# Nanobody replacements against a frog C-X-C chemokine

An exposed leucine on the C-terminal helix marks this site on a C-X-C motif chemokine from Neobatrachia, a group of frogs. Beside that helix runs the edge of a β-sheet. Nothing here was tested at the bench: all structures and binding effects are a model's predictions.

Target sequence: MMFFKAACATLTLFLLFTTAAEAMSLLRSATELRCQCVKLETKQISTKIMANIEVIPSGPHCKNVEVIITLKDGNKVCVDPSASWVERIIKLILERQQNEAEAV

Starting nanobody (VHH): QVQLVESGGGSVQAGGSLRLSCAASGSTSSISLMAWFRQAPGKGREGVAVILSSTYYTDAVKGRFTISQDNAKNTLYLQMNSLKPEDTAMYYCAASSRRIKIKFGGGGFDMDYWGQGTQVTVSS

This is the structural model for those sequences.
Amino acid sequence: MMFFKAACATLTLFLLFTTAAEAMSLLRSATELRCQCVKLETKQISTKIMANIEVIPSGPHCKNVEVIITLKDGNKVCVDPSASWVERIIKLILERQQNEAEAV
Amino acid sequence: QVQLVESGGGSVQAGGSLRLSCAASGSTSSISLMAWFRQAPGKGREGVAVILSSTYYTDAVKGRFTISQDNAKNTLYLQMNSLKPEDTAMYYCAASSRRIKIKFGGGGFDMDYWGQGTQVTVSS
Repeated sequence: MMFFKAACATLTLFLLFTTAAEAMSLLRSATELRCQCVKLETKQISTKIMANIEVIPSGPHCKNVEVIITLKDGNKVCVDPSASWVERIIKLILERQQNEAEAV
Repeated sequence: QVQLVESGGGSVQAGGSLRLSCAASGSTSSISLMAWFRQAPGKGREGVAVILSSTYYTDAVKGRFTISQDNAKNTLYLQMNSLKPEDTAMYYCAASSRRIKIKFGGGGFDMDYWGQGTQVTVSS
């Protein structure tokens, strides 16, 4: 009788500990497996107001390739990488030479 | 750790063809973007072609060069047809497993991994 109660208490503590640890891990993994872009800007953005472009390849965080443009005013917009105007920007970036930015 | 090794460079007459290969080894399952770059003597390094969700080429090579990839062999290819003297450059394979940030006013793609390069020389 006493050994059964002690064994039940020990098993209960073990199960509570393991489930809490698993729940914490799942919550952290879920927050790390998210696309950065929630909404895509559909209107073409002038390159004159762009400061930065980030290209984020697909991966465990997001199945989609993500393209994020930082404007000169500091605002960030997500754009559709398949849009023709975005493809033209990717081509322009490929054509840039690194003469001024870096000595090889 | 990813290692990239280019091959297939050499000398060819104008109008000729070459096929460049880039073998990737190491932790290659993390690679999600691969590209070819080139650097001509006295010039900065420039992009040639990239595979992303589709293929992209600079105007200088579009219609003459074809980028392709064999995922089973972890190999990137660049088929170069109708070569011109201005295509003379050191050609580099590059790969990235992380985001690429590009500043307007700065250099092109900031890739995580680079090969040592293979020389392509096109004589007139």

Numbering is sequential along each chain, and replacements always refer to the nanobody. Initially, CDR3 paired with the target strand from Ala51 to Val55, while CDR2 met the helix around target Leu94. Each variant was built on, and compared with, the incumbent, the best design up to that point.

## T58A, R98G, I100V and I102L

This set was predicted to boost binding and became the incumbent. In CDR3, Leu102 kept its backbone hydrogen bond to target Ile53 and its contact with Ile93, and added side-chain contacts with target Ile53 and Val55. Leucine may have fitted better between strand and helix, though its share of the gain was not isolated. Val100 preserved the strand pairing and Gly98 remained peripheral, while Ala58 lost target Leu94 and Phe104 lost target Ala51.

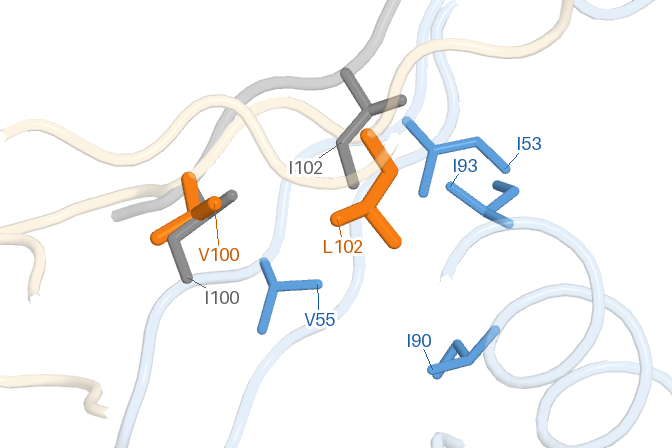
I102L and I100V near target Ile53, Val55, Ile90 and Ile93, with old side chains gray, new ones orange and target residues blue. Each close-up shows one of several predicted models, with close polar atoms joined by dashes; a bond that most other predictions lack is treated as absent in the text.

## R99Y and G108K

The predicted effect was strongly negative. The model could not place this variant reliably, so its contacts are unknown. Arg99 in CDR3 had formed a salt bridge with target Glu54, which neutral tyrosine cannot do, whereas Gly108 had only grazed target Ile93. Losing the charge pair is a plausible cause.

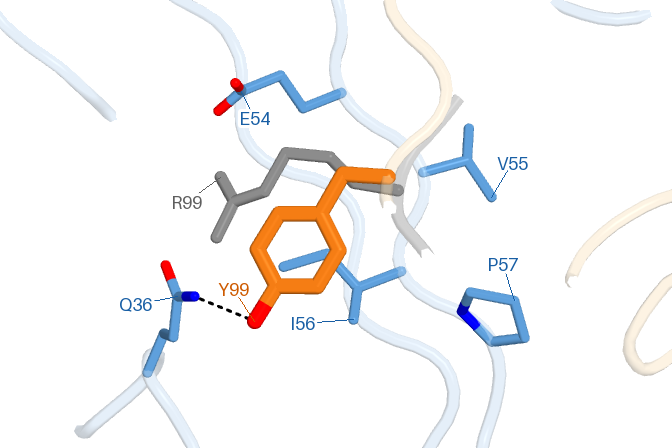
R99Y with target Glu54, Val55, Ile56 and Pro57.

## S32F and S54T

By the model, this variant was less likely to bind. Phe32 in CDR1 extended serine's contact with target Pro57 along the loop to Pro60, while Thr54 in CDR2 lost a marginal contact with target Glu87. The contacts do not explain the decline.

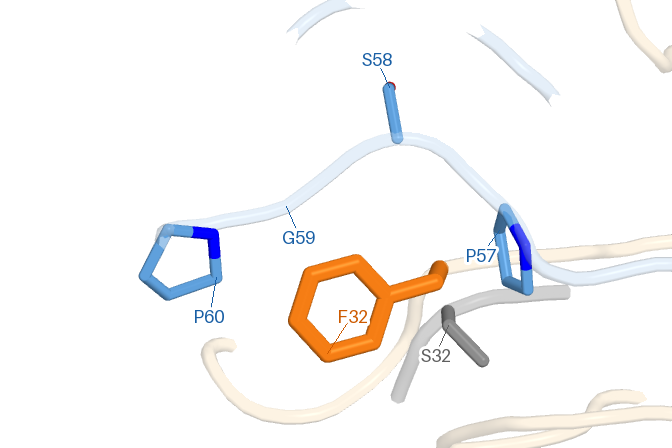
S32F beside the target loop from Pro57 to Pro60.

## S53L and A58Y

These CDR2 replacements were predicted to boost binding greatly, giving a new incumbent. Ser53 had touched target Val65, whereas leucine reached a hydrophobic patch of Val55, Val67, Pro81 and Ile90. Tyr58 traded alanine's contact with target Glu95 for Leu94 and Gln98, and hydrogen-bonded to the Leu94 backbone. The pose shifted, bringing Tyr56 against target Lys91 and Leu94 but breaking Asp59's salt bridge to Lys91. Better burial of nonpolar surface probably outweighed that loss.

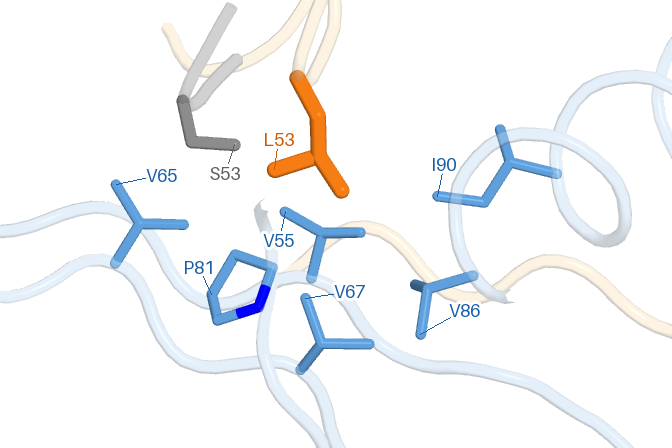
S53L among target Val55, Val65, Val67, Pro81 and Ile90.

## L52P, F104L, G106R and F109E

This combination was far less likely to bind, by the model, and yielded no dependable complex. Leu52 had rested against target Val55, Phe104 against a patch including target Met50 and Ile93, and Phe109 against target Leu94 and Gln97. Proline may have distorted CDR2, or arginine may have restricted the CDR3 turn at Gly106, but the causes could not be separated.

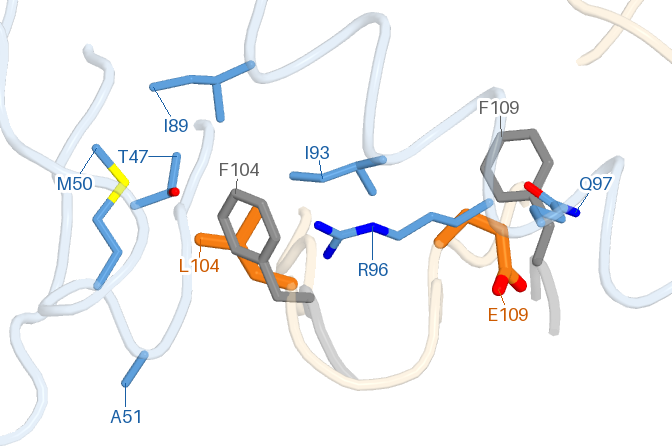
F104L and F109E with target Thr47, Met50, Ile93 and Gln97.

## V50T, L102I and G107D

The predicted effect was negative. Polar Thr50 in CDR2 kept little of valine's contact with target Leu94, and Asp107 made no lasting contact. Ile102 retained its backbone bond, but its side chain left target Ile53 and Ile90 for Leu94. Leu53 also lost target Ile90, and Tyr58 lost target Leu94, suggesting a looser hydrophobic center.

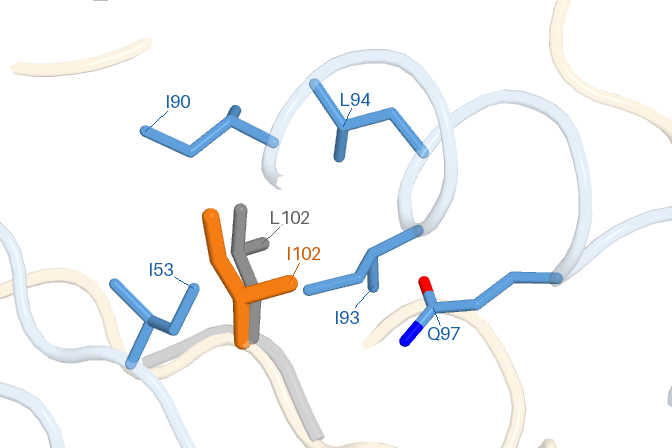
L102I near target Ile53, Ile90, Ile93 and Leu94.

## F104M and F109D

Predicted binding was essentially unchanged, and the incumbent stayed. Met104 kept the backbone bond to target Ala51 and all of phenylalanine's neighbors except Ile89. Asp109 let go of target Leu94 and Gln97. Apparently neither CDR3 position required an aromatic ring.

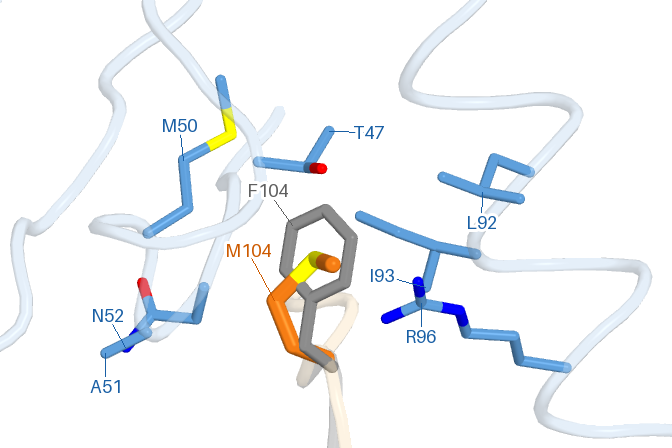
F104M near target Thr47, Met50, Ala51 and Ile93.

## F104I, G108K and F109I

The model predicted no appreciable change, so these replacements were not retained. Ile104 lost target Thr47 and Ile89 but kept Met50, Ala51 and Ile93, and gained a hydrogen bond from its backbone to target Arg96. Ile109 held only target Gln97, which Lys108 merely brushed. The tolerance of G108K here pointed to R99Y as the likelier cause of their earlier joint decline.

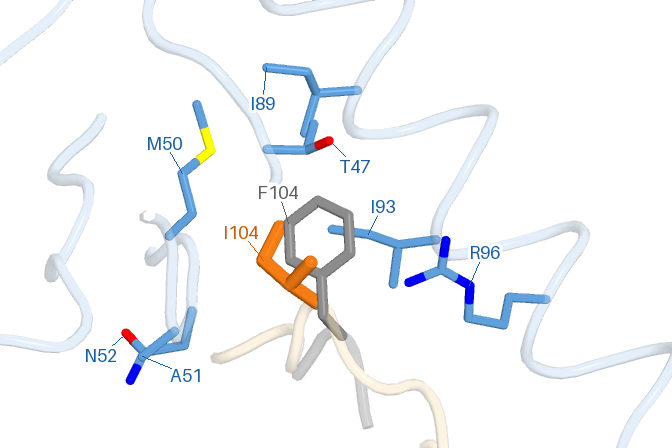
F104I near target Met50, Ala51, Ile93 and Arg96.

## S32Q, Y58N, K101T and G106S

Together these were predicted to diminish binding sharply. Asn58 touched target Glu95 in place of Leu94 and Gln98, and Tyr56 came away from target Lys91 and Leu94, undoing much of CDR2's hold on the helix. That was a likely contributor. Thr101 also lost target Glu54, Ser106 made no persistent contact, and Gln32 stayed beside target Pro57.

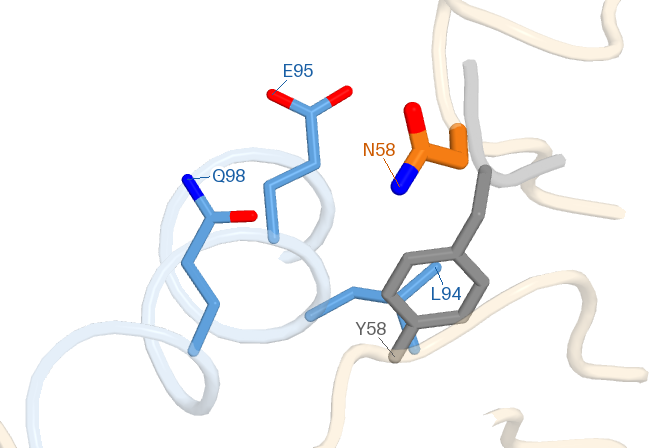
Y58N beside target Leu94, Glu95 and Gln98.

## K103D, F104I and G108P

This CDR3 variant was more likely to bind, by the model, and became the incumbent. Asp103, like the lysine, lay at the fringe of the interface. Ile104 met target Thr47, Met50, Ala51 and Ile93, and its backbone again bonded to Arg96. New hydrogen bonds joined the backbones of Pro108 and Gly107 to target Gln97 and Glu100, respectively, and Tyr56 to target Glu95, although Tyr58 lost its bond. Proline may have steadied the loop, since F104I had brought no gain in different company.

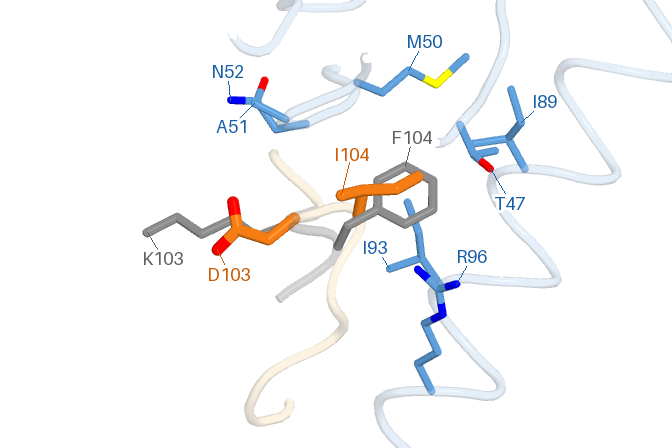
F104I and K103D near target Met50, Ala51, Asn52, Ile93 and Arg96.

## S32Y, L53F, Y56H and G106Y

The model predicted a large negative effect. Tyr32 added target Val55, and Phe53 added target Val65 and Pro81, but His56 lost tyrosine's hydrogen bond to target Glu95. With Tyr106 in the CDR3 turn, the neighboring backbone bonds to target Arg96 and Glu100 also disappeared. The added bulk seemingly could not compensate for those polar contacts.

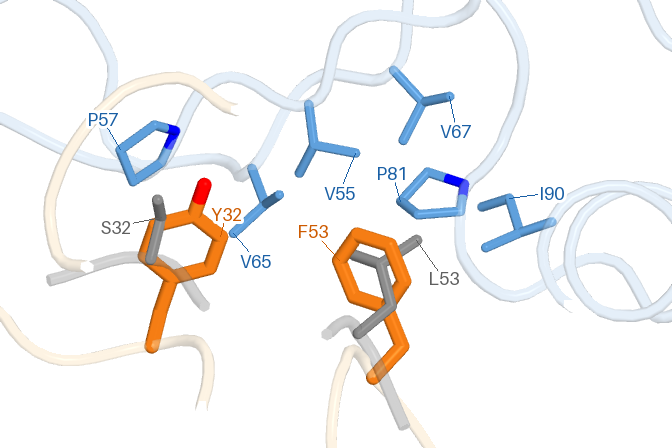
L53F and S32Y near target Val55, Pro57, Val67 and Ile90.

## G107R and P108Y

This pair was predicted to diminish binding. Both backbone hydrogen bonds, to target Glu100 and Gln97, were lost. Arg107 formed no salt bridge in exchange, while Tyr108 leaned against target Gln97 and Ala101. The shape of the glycine–proline turn probably mattered more than side-chain reach.

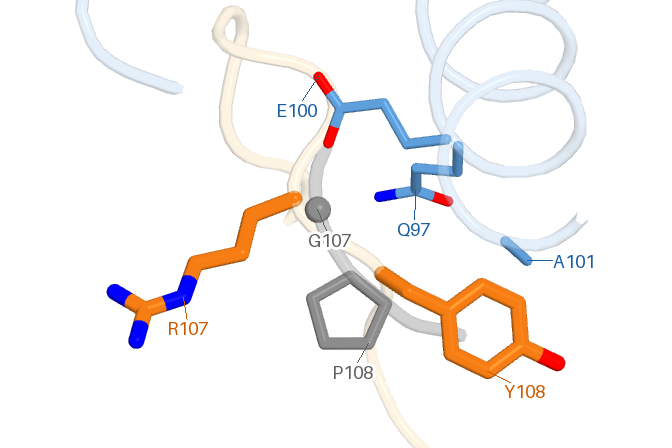
P108Y and G107R beside target Gln97, Glu100 and Ala101.

## Y58A, K101T and F109I

The variant was less likely to bind, according to the model. Ala58 kept target Gln98 but lost Leu94, as did Val50, while Thr101 retained lysine's neighbors. Ile109 gained target Leu94, and framework Arg45 formed a salt bridge with target Glu102. Neither apparently made up for the tyrosine ring.

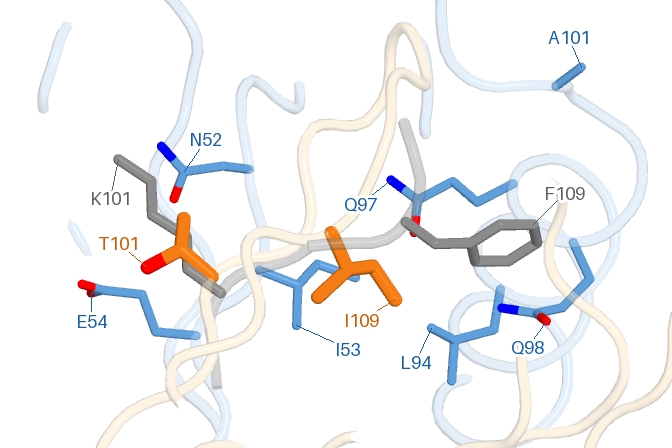
F109I and K101T near target Asn52, Glu54, Leu94 and Gln97.

## L52I, L53E, L102Y and G106L

Here the predicted effect was severely negative, and the binding position was left uncertain. Leu53 and Leu102 had both contacted target Ile90 in the nonpolar center, with Leu52 against target Val55. Burying glutamate there would be costly, and tyrosine may have been too large, though L52I and G106L could also have contributed.

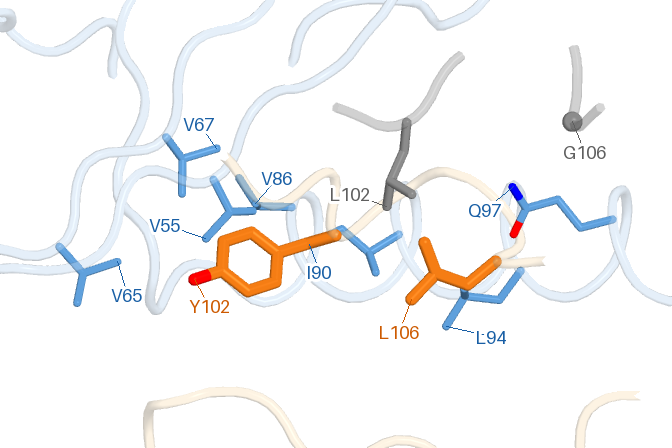
L102Y and G106L, laid onto the incumbent's pose, with target Val55, Ile90, Leu94 and Gln97.

## S54R, Y56R, D103Y and F109N

These replacements were predicted to diminish binding substantially. Arg56 kept none of tyrosine's contacts with target Lys91, Leu94 and Glu95, perhaps partly through repulsion from Lys91. The pose moved, Leu53 left target Val55, and Arg54 only skimmed target Ser58. Contacts from Tyr103 to target Asn52 and from Asn109 to target Ile93 and Gln97 did not offset the change.

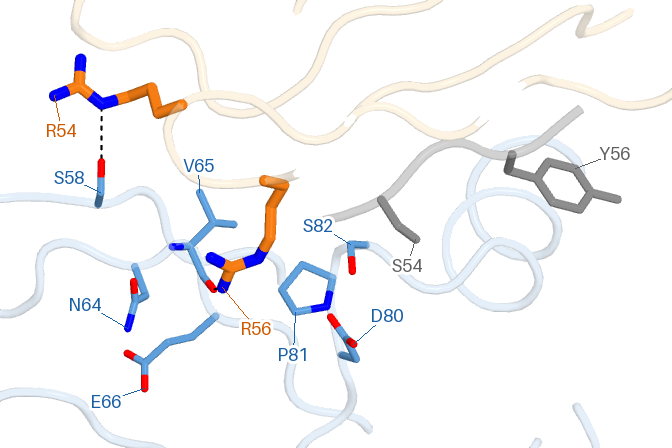
Y56R and S54R, with the old binder laid onto the new pose, near target Ser58, Val65 and Pro81.

## S54R, Y56F, I104Y and G107M

The predicted effect was negative. Arg54 now formed a salt bridge with target Glu87, but Phe56, lacking a hydroxyl, lost the bond to target Glu95. Tyr104 gave up target Met50 and the hydrogen bond to Arg96, and Met107 lost the backbone bond to target Glu100. These losses probably outweighed the new charge pair.

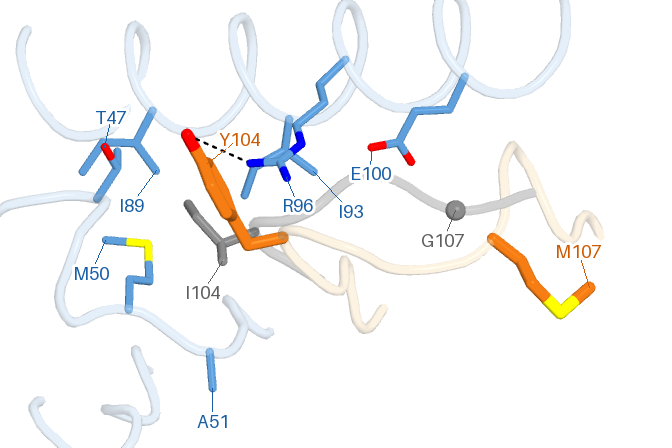
I104Y and G107M near target Thr47, Met50, Ile93, Arg96 and Glu100.

## What the target wants from a binder

The best design carried S53L, T58Y, R98G, I100V, I102L, K103D, F104I and G108P. Its interface was modelled with confidence, and it was predicted to bind far better than the start.

Final sequence: QVQLVESGGGSVQAGGSLRLSCAASGSTSSISLMAWFRQAPGKGREGVAVILLSTYYYDAVKGRFTISQDNAKNTLYLQMNSLKPEDTAMYYCAASSGRVKLDIGGGPFDMDYWGQGTQVTVSS

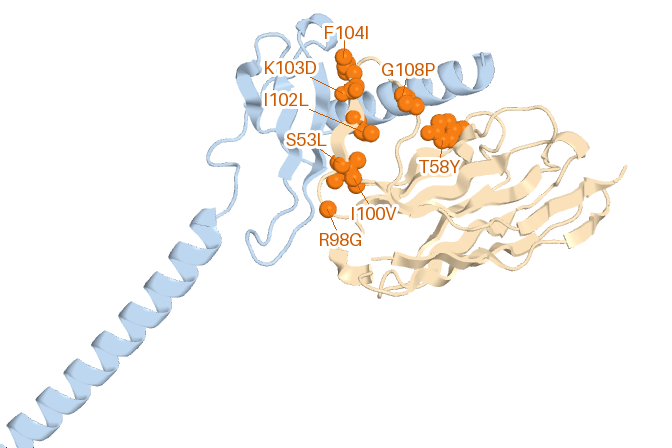
The final complex, with the target pale blue, the nanobody pale orange and side chains that differ from the start as orange spheres.

The predictions favored backbone pairing of nanobody positions 100, 102 and 104 with target Val55, Ile53 and Ala51, flanked by Arg99 opposite target Glu54. They favored leucines at 53 and 102 against target Ile90, and Val50, Tyr56 and Tyr58 around target Leu94. Position 104 accepted isoleucine, methionine or phenylalanine, and 109 was fairly tolerant. The preferred CDR3 turn was Gly106–Gly107–Pro108, bonding through its backbone to the helix.

The predictions argued against charge in the hydrophobic center, replacing either CDR2 tyrosine, and enlarging Ser32, Gly106 or Gly107. Because replacements always came in groups, these preferences remain inferences.